Mutating a minibinder against a peptidase A2 domain protein

The target is a peptidase A2 domain-containing protein from Chloroflexota: MPYPYDAAFVWPFPTLPVIIHQIENEAATSALPGLIDTGADITIIPAAHLQAIDADATYTTSLRSHWGASHPVSVYLVDLEIAGQRLPAIDVVADDQNDDILLGRNVPNKLILLLDGPHARSNVLNRRQANRSRASRG

The starting binder has 86 residues: MKIKIKIGKEEYYVDQKPNSLVLNKLGKKGKSYPVIKIYYNEKKKLYKVIIFKSKEENPLEYKSYSAKTLEEVADIVIEKGIKELQ

Co-folded model of the target and the binder:
Amino acid sequence: MPYPYDAAFVWPFPTLPVIIHQIENEAATSALPGLIDTGADITIIPAAHLQAIDADATYTTSLRSHWGASHPVSVYLVDLEIAGQRLPAIDVVADDQNDDILLGRNVPNKLILLLDGPHARSNVLNRRQANRSRASRG
Amino acid sequence: MKIKIKIGKEEYYVDQKPNSLVLNKLGKKGKSYPVIKIYYNEKKKLYKVIIFKSKEENPLEYKSYSAKTLEEVADIVIEKGIKELQ
Repeated sequence: MPYPYDAAFVWPFPTLPVIIHQIENEAATSALPGLIDTGADITIIPAAHLQAIDADATYTTSLRSHWGASHPVSVYLVDLEIAGQRLPAIDVVADDQNDDILLGRNVPNKLILLLDGPHARSNVLNRRQANRSRASRG
Repeated sequence: MKIKIKIGKEEYYVDQKPNSLVLNKLGKKGKSYPVIKIYYNEKKKLYKVIIFKSKEENPLEYKSYSAKTLEEVADIVIEKGIKELQ
């Protein structure tokens, strides 16, 4: 199912619906918009969402701000459901400086993505859909 | 990344962080993927051992185990984790 870009940005931002699941029980968030950010190494989630499902904190690392200062942040372990596809046991960084979910490369690298810029829609393809797309070019 | 281990013909590396340890398998084409994750849950006062069941990308299945001591963690890795490395 194609998902619309976020038009609140000057250049509309590709997004996908994200549900964050606790790994030990049935606790999960509602569907939240996740910004597709292949420039980020790791997925960043506002701490409130992780706290709401009592996600497991695993370790602490440093996150560099835009001003060059580093601060300690916690890494959490969750399952992420992205556009209906469940990604198990994903490391995410909790951040309280931003309200957006940023889907860093540890998420997009596990998906087959179609970014249809002219129609401002993102889509996650399964293998059958991806194969059909390649065949239609020939 | 820091410590490379060879078991049989397969190469692994250990990625260690405070309170966390990940054993990664070095796959073909330079790709790596986790096979065992271990961390300590400070809130629940328990160690957690995540053992992945799939040797492929997605979808991945895993099982989660809890332990009160590092000795129990080692037992879980030996009894449950090693057969997934094979």

The target's site combines acidic residues (E24, D54, D56, D79, D91) with nonpolar surface (I23, Y59, L77, P88, A89). Every structure and binding verdict here comes from a computed prediction, not a measurement. Mutations are in the binder, and each variant is built from and compared with the incumbent, the best design so far.

1. Binder K43 forms a salt bridge with target D54, while K44 grazes target Q22 and D56. Does K43L + K44M damage the interface? Result: Yes, predicted binding suffers badly. No reliable bound arrangement emerges. Removing two positive charges beside an acidic patch is a plausible cause.

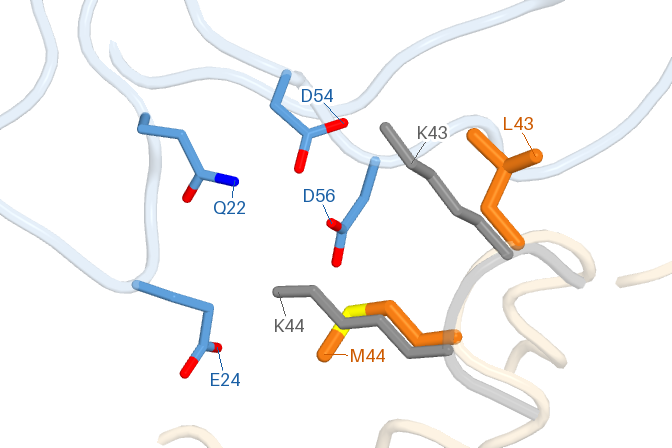
K43L + K44M laid onto the earlier pose near target Q22, E24, D54 and D56, with old side chains gray, new ones orange and target residues blue. These views use one predicted model apiece and draw its polar contacts as dashes; the discussion ignores those that don't recur across predictions.

2. Binder K48 pairs with target E24, and Y62 hydrogen-bonds to target D79 and rests against P88. Can you order K48R + Y62R without worrying about losing binding? Result: Yes, binding is expected to improve, and this becomes the incumbent. R48 bridges target E24 and D56. R62 forms a salt bridge with target D79, hydrogen-bonds to the I23 backbone and retains the P88 contact. Arginine's broad charged tip probably suits these carboxylates, though neither mutation is tested alone.

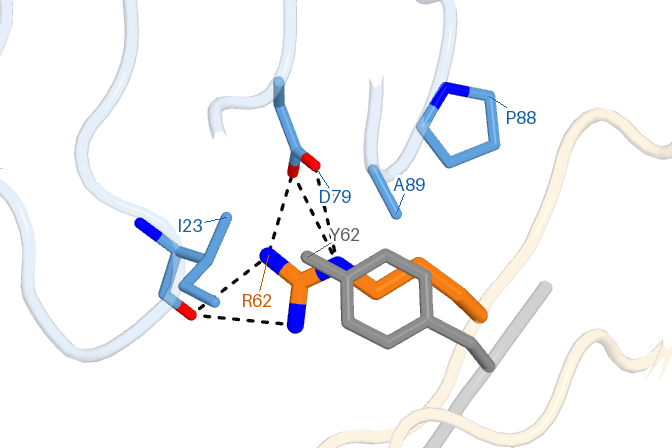
Y62R beside target I23, D79, P88 and A89.

3. Binder K37 bonds to target D91 and the A89 backbone, R48 bridges target E24 and D56, and I50 and F52 cover target L77, P88 and A89. Is predicted binding stronger or weaker with K37F + R48E + I50K + F52N? Result: Much weaker. The binder finds no dependable placement. Likely liabilities include an acid facing acids and polar groups over nonpolar surface.

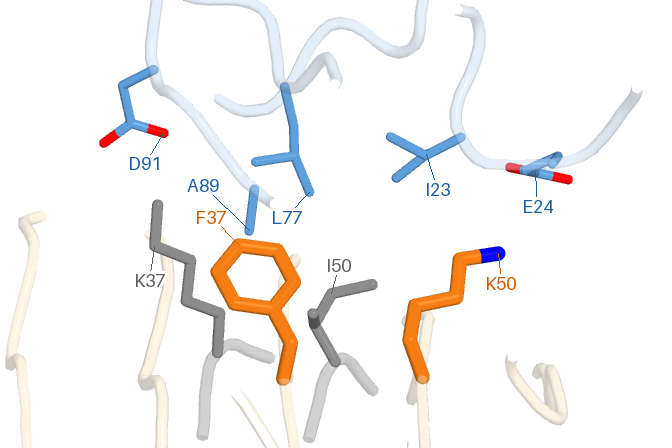
K37F and I50K with target I23, E24, L77, A89 and D91.

4. Binder Y39 hydrogen-bonds to target D56 and lies against I23, T58 and L77. Binder Y40 skims target A57 and T58, I50 meets target L77, and N58 meets target K110. Does Y39R + Y40M + I50F + N58I weaken or strengthen the grip? Result: It greatly weakens the modelled grip. No convincing complex forms. Losing the tyrosine's fit or crowding target L77 with phenylalanine could be responsible.

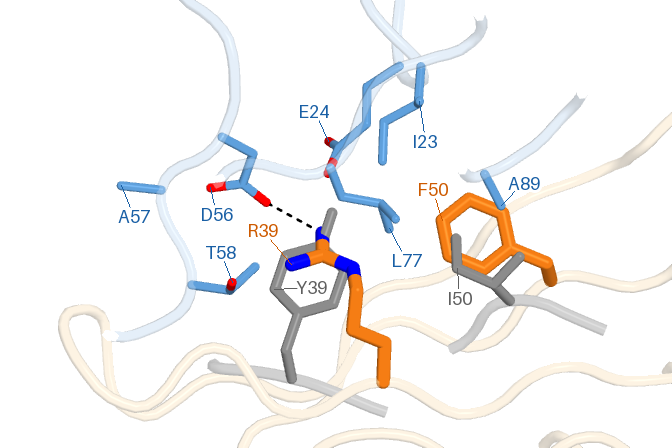
Y39R and I50F near target I23, D56, T58 and L77.

5. Binder K43 pairs with target D54, S64 hydrogen-bonds to target E24, and L60 and E61 sit lightly by target P88. Does K43R + L60M + E61L + S64A leave binding better or worse than the incumbent's? Result: Far worse, by prediction. R43 keeps the salt bridge, but A64 cannot make the hydrogen bond, and binder K37 loses its bond to target A89. These modest changes hardly explain so large a drop.

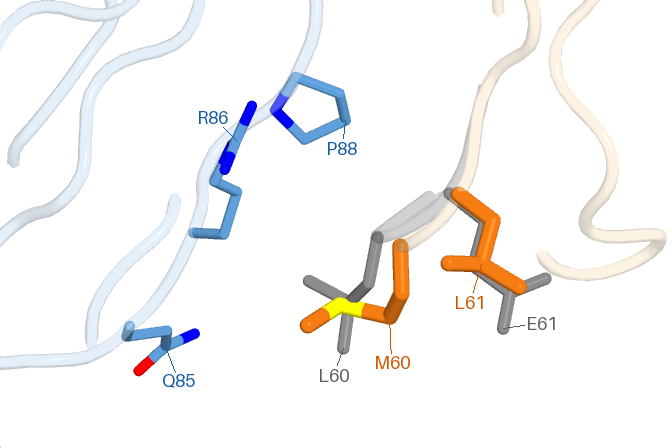
L60M and E61L beside target Q85, R86 and P88.

6. Binder K37 engages target A89 and D91, and S64 bonds to target E24. Is K37S + S64V harmful to the interface? Result: Yes, binding likely falls sharply. S37 only brushes target L77, and V64 touches target E24 without bonding. Binder I50 and F52 also lose contact with target L77 and A89, respectively. Serine, short and uncharged, probably cannot replace the lysine as an anchor.

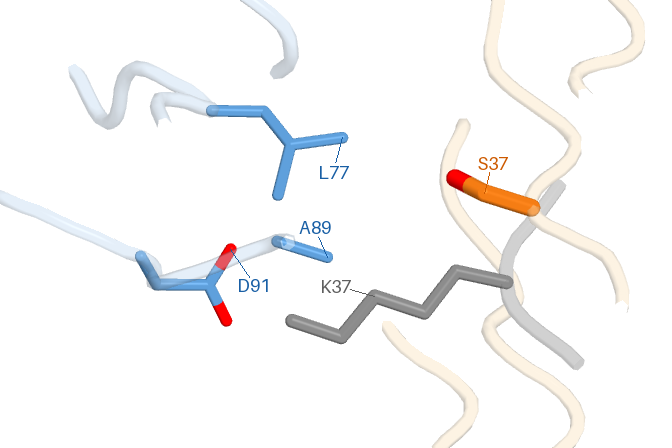
K37S with target L77, A89 and D91.

7. Binder N41 hydrogen-bonds to target D56, K43 pairs with target D54, F52 covers target P88 and A89, and E61 grazes target P88. Is N41D + K43L + F52L + E61D safe to order? Result: No, predicted binding drops steeply. The binding mode becomes uncertain. D41 may repel target D56 just as the neighboring salt bridge disappears.

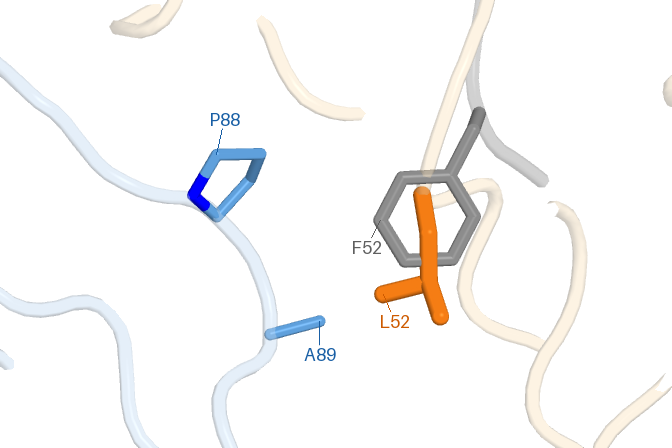
F52L laid onto the earlier pose beside target P88 and A89.

8. Binder P18 and S20 both make glancing contact with target Y59. Which word fits the binding of P18E + S20F, stronger or weaker? Result: Stronger, as computed, so it takes over as incumbent. E18 lies against target Y59 and hydrogen-bonds to T60, including its backbone. F20 spreads over target T58, Y59 and D91. The longer side chains seem to use previously underused surface, outweighing the loss of binder R48's salt bridge to target E24.

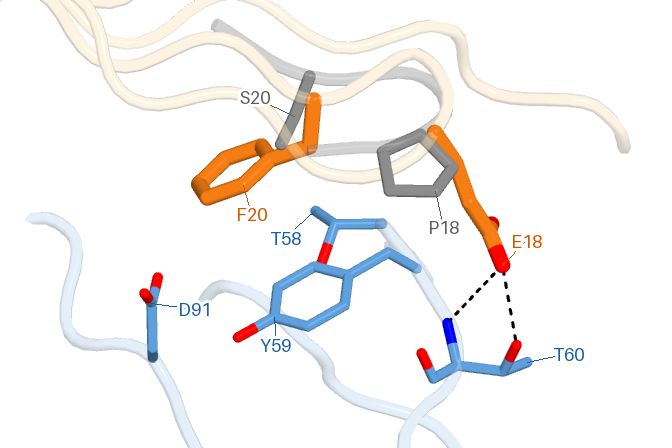
P18E and S20F against target T58, Y59, T60 and D91.

9. Binder K17 rests on target Y59, K43 pairs with target D54, F52 covers target P88 and A89, and R62 bonds to target D79 and I23. What does K17H + K43P + F52E + R62M do to the grip? Result: It is predicted to loosen it severely. No trustworthy pose remains, perhaps because two salt bridges go while a charge lands on nonpolar surface.

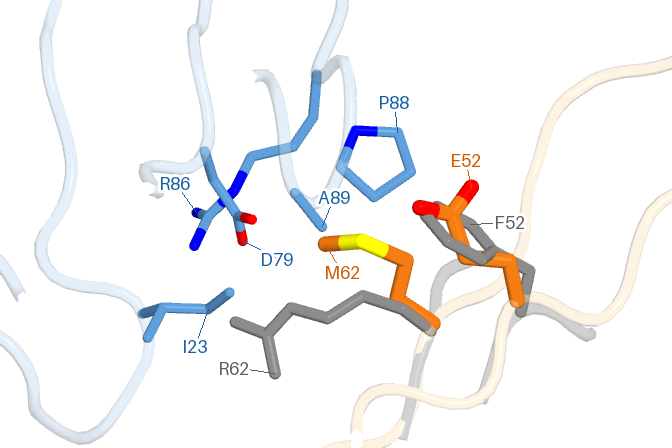
R62M and F52E laid onto the earlier pose near target I23, D79, P88 and A89.

10. Binder R48 and R62 pair with target D56 and D79, respectively, while L60 and E61 skim target P88. Does the binder fare better or worse with R48F + L60F + E61D + R62E? Result: Much worse in the model. It cannot be placed with confidence. Both arginines are gone, and E62 would probably repel target D79.

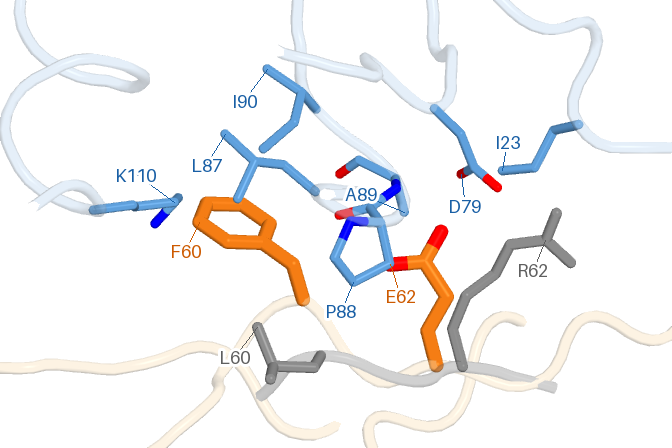
R62E and L60F laid onto the earlier pose near target I23, D79, P88 and K110.

11. Neither binder K63 nor Q86 touches the target consistently. Would K63E + Q86L damage the interface? Result: Yes, binding likely suffers. The new residues also stay clear. Binder K44 gains a salt bridge to target D54, and I50 loses contact with target I23. The contacts offer no clear cause, though added negative charge may be unwelcome near this acidic site.

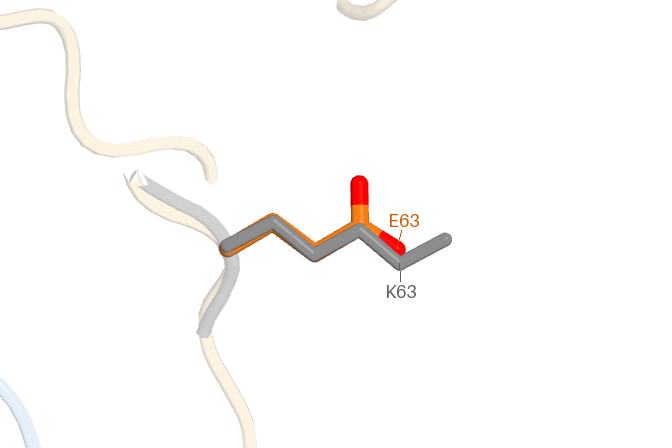
K63E, with no target residue close enough to draw.

12. Binder G27, K31 and I36 make no steady target contact, and L60 brushes target R86 and P88. Can you order G27L + K31R + I36M + L60K and expect to keep binding? Result: Yes, predicted binding improves, and all four mutations enter the incumbent. K60 hydrogen-bonds to target Q85, and binder R48 regains its salt bridge with target E24. Lysine's polar tip may suit this edge, but the other three mutations could contribute through the fold.

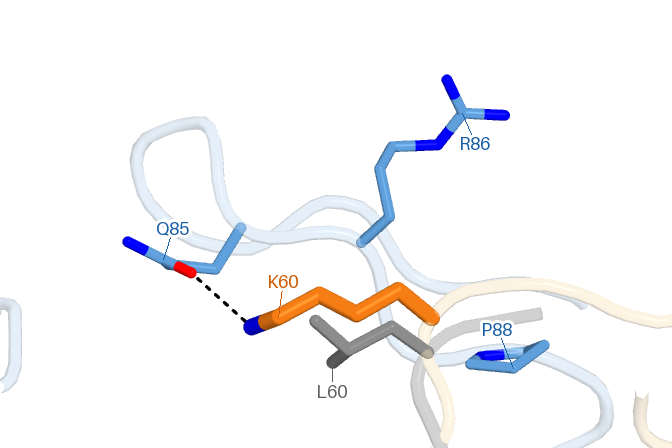
L60K beside target Q85, R86 and P88.

13. Binder K9 and Q86 sit in loops without lasting target contacts. Is K9G + Q86L stronger or weaker? Result: Neither; predicted binding is about equal, and the incumbent stays. Both positions remain off the interface. This hints that K63E caused the drop in variant 11, although the incumbent has since changed.

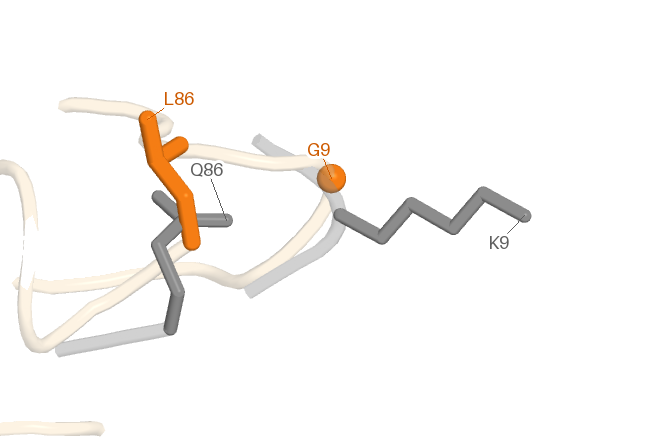
K9G and Q86L, with no target residue within drawing range.

14. Binder A74, in the helix, lacks steady target contact, as does K9. Does K9G + A74K loosen or tighten the grip? Result: Neither; the modelled grip is essentially unchanged, so the pair is not kept. Neither new residue engages the target, and moving a charge between these positions apparently matters little.

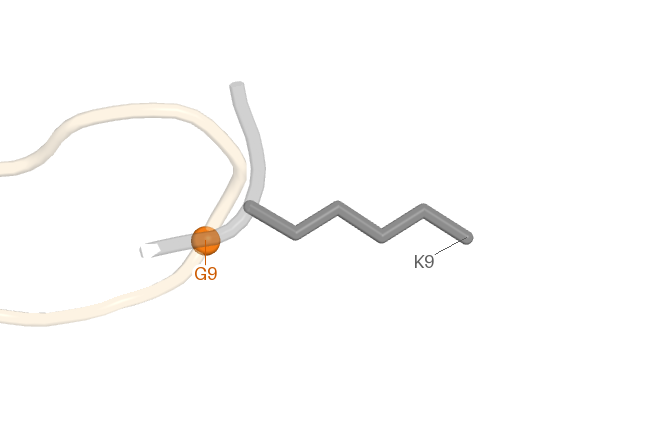
K9G, with no target residue near enough to show.

15. Binder K45 has no regular target partner, while S64 hydrogen-bonds to target E24. Is K45D + S64A better or worse than the incumbent? Result: Neither; computed binding looks about equal, and nothing is carried forward. A64 merely brushes target I23 and E24, so the serine's bond seems dispensable. D45 stays clear, suggesting that added acid is not always costly.

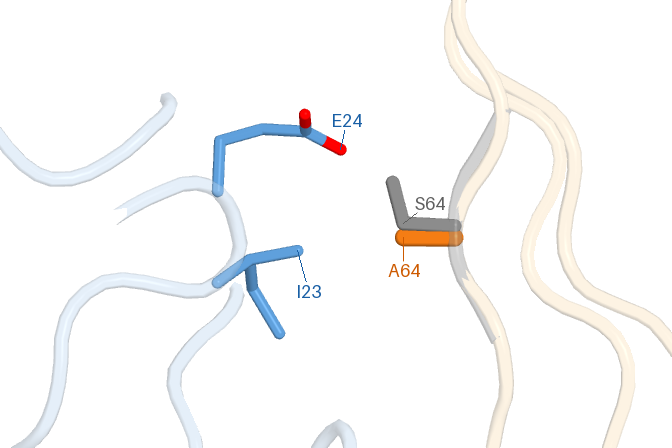
K45D's companion mutation, S64A, beside target I23 and E24.

16. Binder S64 bonds to target E24, and Q86 has no steady contact. Does S64A + Q86L hurt the interface? Result: No, binding likely holds, and the incumbent stands. A64 grazes only target I23. Tolerated again, S64A looks an unlikely sole cause of the loss in variant 5.

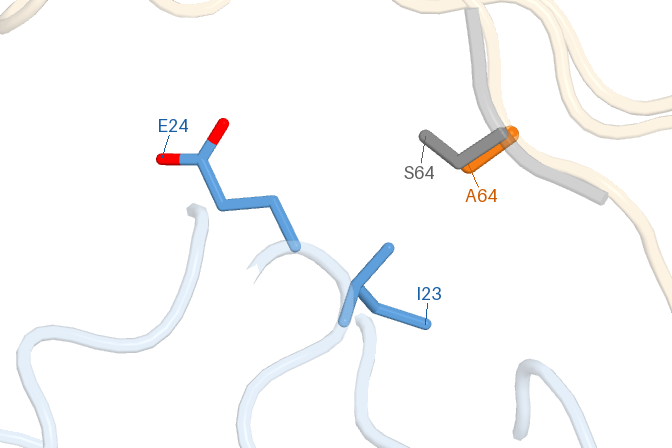
S64A near target I23 and E24.

17. Binder E61 skims target P88, while R62 touches target I23 and P88 and bonds to D79 and the I23 backbone. Could you order E61D + R62F without fear for binding? Result: No, binding is expected to drop. D61 still skims target P88. F62 lies against target I23, P88 and A89 but makes neither polar bond, and nonpolar contact probably cannot make up for them.

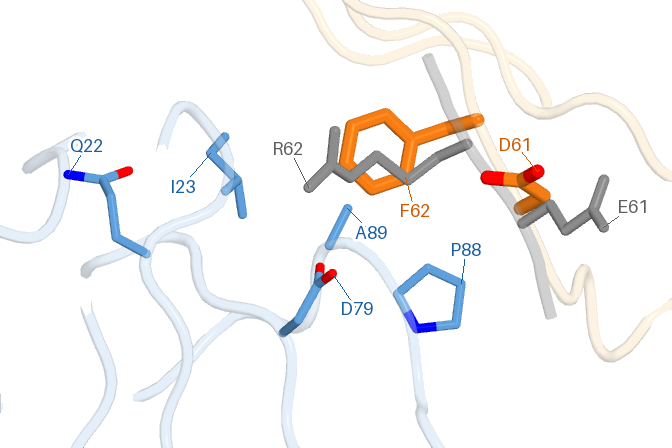
R62F and E61D with target I23, D79, P88 and A89.

18. Binder K37 bonds to target A89 and D91, and K44 forms a salt bridge with target D54. Is binding stronger or weaker with K37Y + K44M? Result: Far weaker, by prediction. The binder shifts, with Y37 against target P88 and M44 out of steady contact. Binder E18 loses its bond to the target T60 backbone, and Y39 swaps target D56 for E24. The lysines may help hold the binder in register.

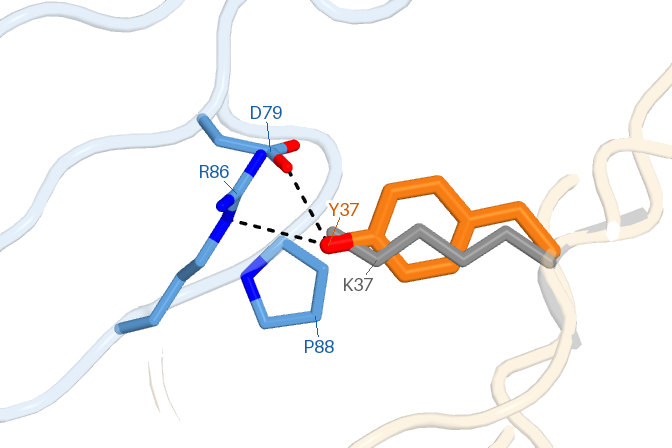
K37Y near target D79, R86 and P88, with the old binder laid onto the new pose.

The best design is variant 12, with a confidently modelled interface and far better predicted binding than the start. It carries P18E + S20F + G27L + K31R + I36M + K48R + L60K + Y62R: MKIKIKIGKEEYYVDQKENFLVLNKLLKKGRSYPVMKIYYNEKKKLYRVIIFKSKEENPKERKSYSAKTLEEVADIVIEKGIKELQ

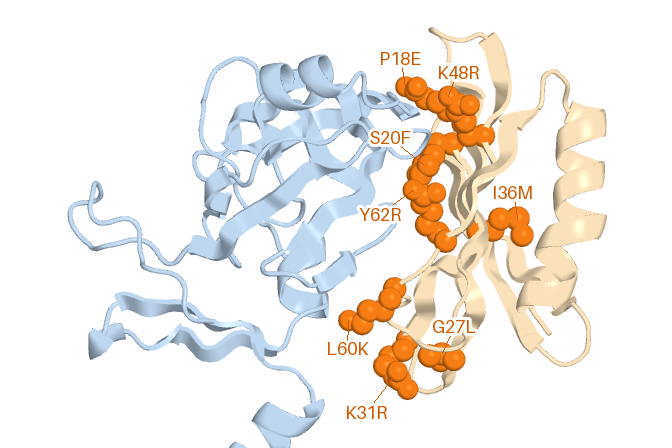
The final complex, with the target pale blue, the binder pale orange and side chains that differ from the start as orange spheres.

Because mutations came in groups, individual roles are inferred. The predictions favor long, positive binder side chains facing the target's acids: K37 at D91, K43 and K44 at D54, R48 at E24 and D56, and R62 at D79. They also favor binder Y39 and N41 as hydrogen-bond donors to target D56, and nonpolar I50 and F52 over target L77, P88 and A89. At the edges, aromatic F20 suits target Y59, while polar E18 and K60 reach target T60 and Q85.

Binder positions 9, 45, 74 and 86 appear tolerant, and position 64 accepts alanine. The predictions argue against stripping positive charge from the contact positions, setting acids opposite the target's carboxylates, or putting charges on its nonpolar patch.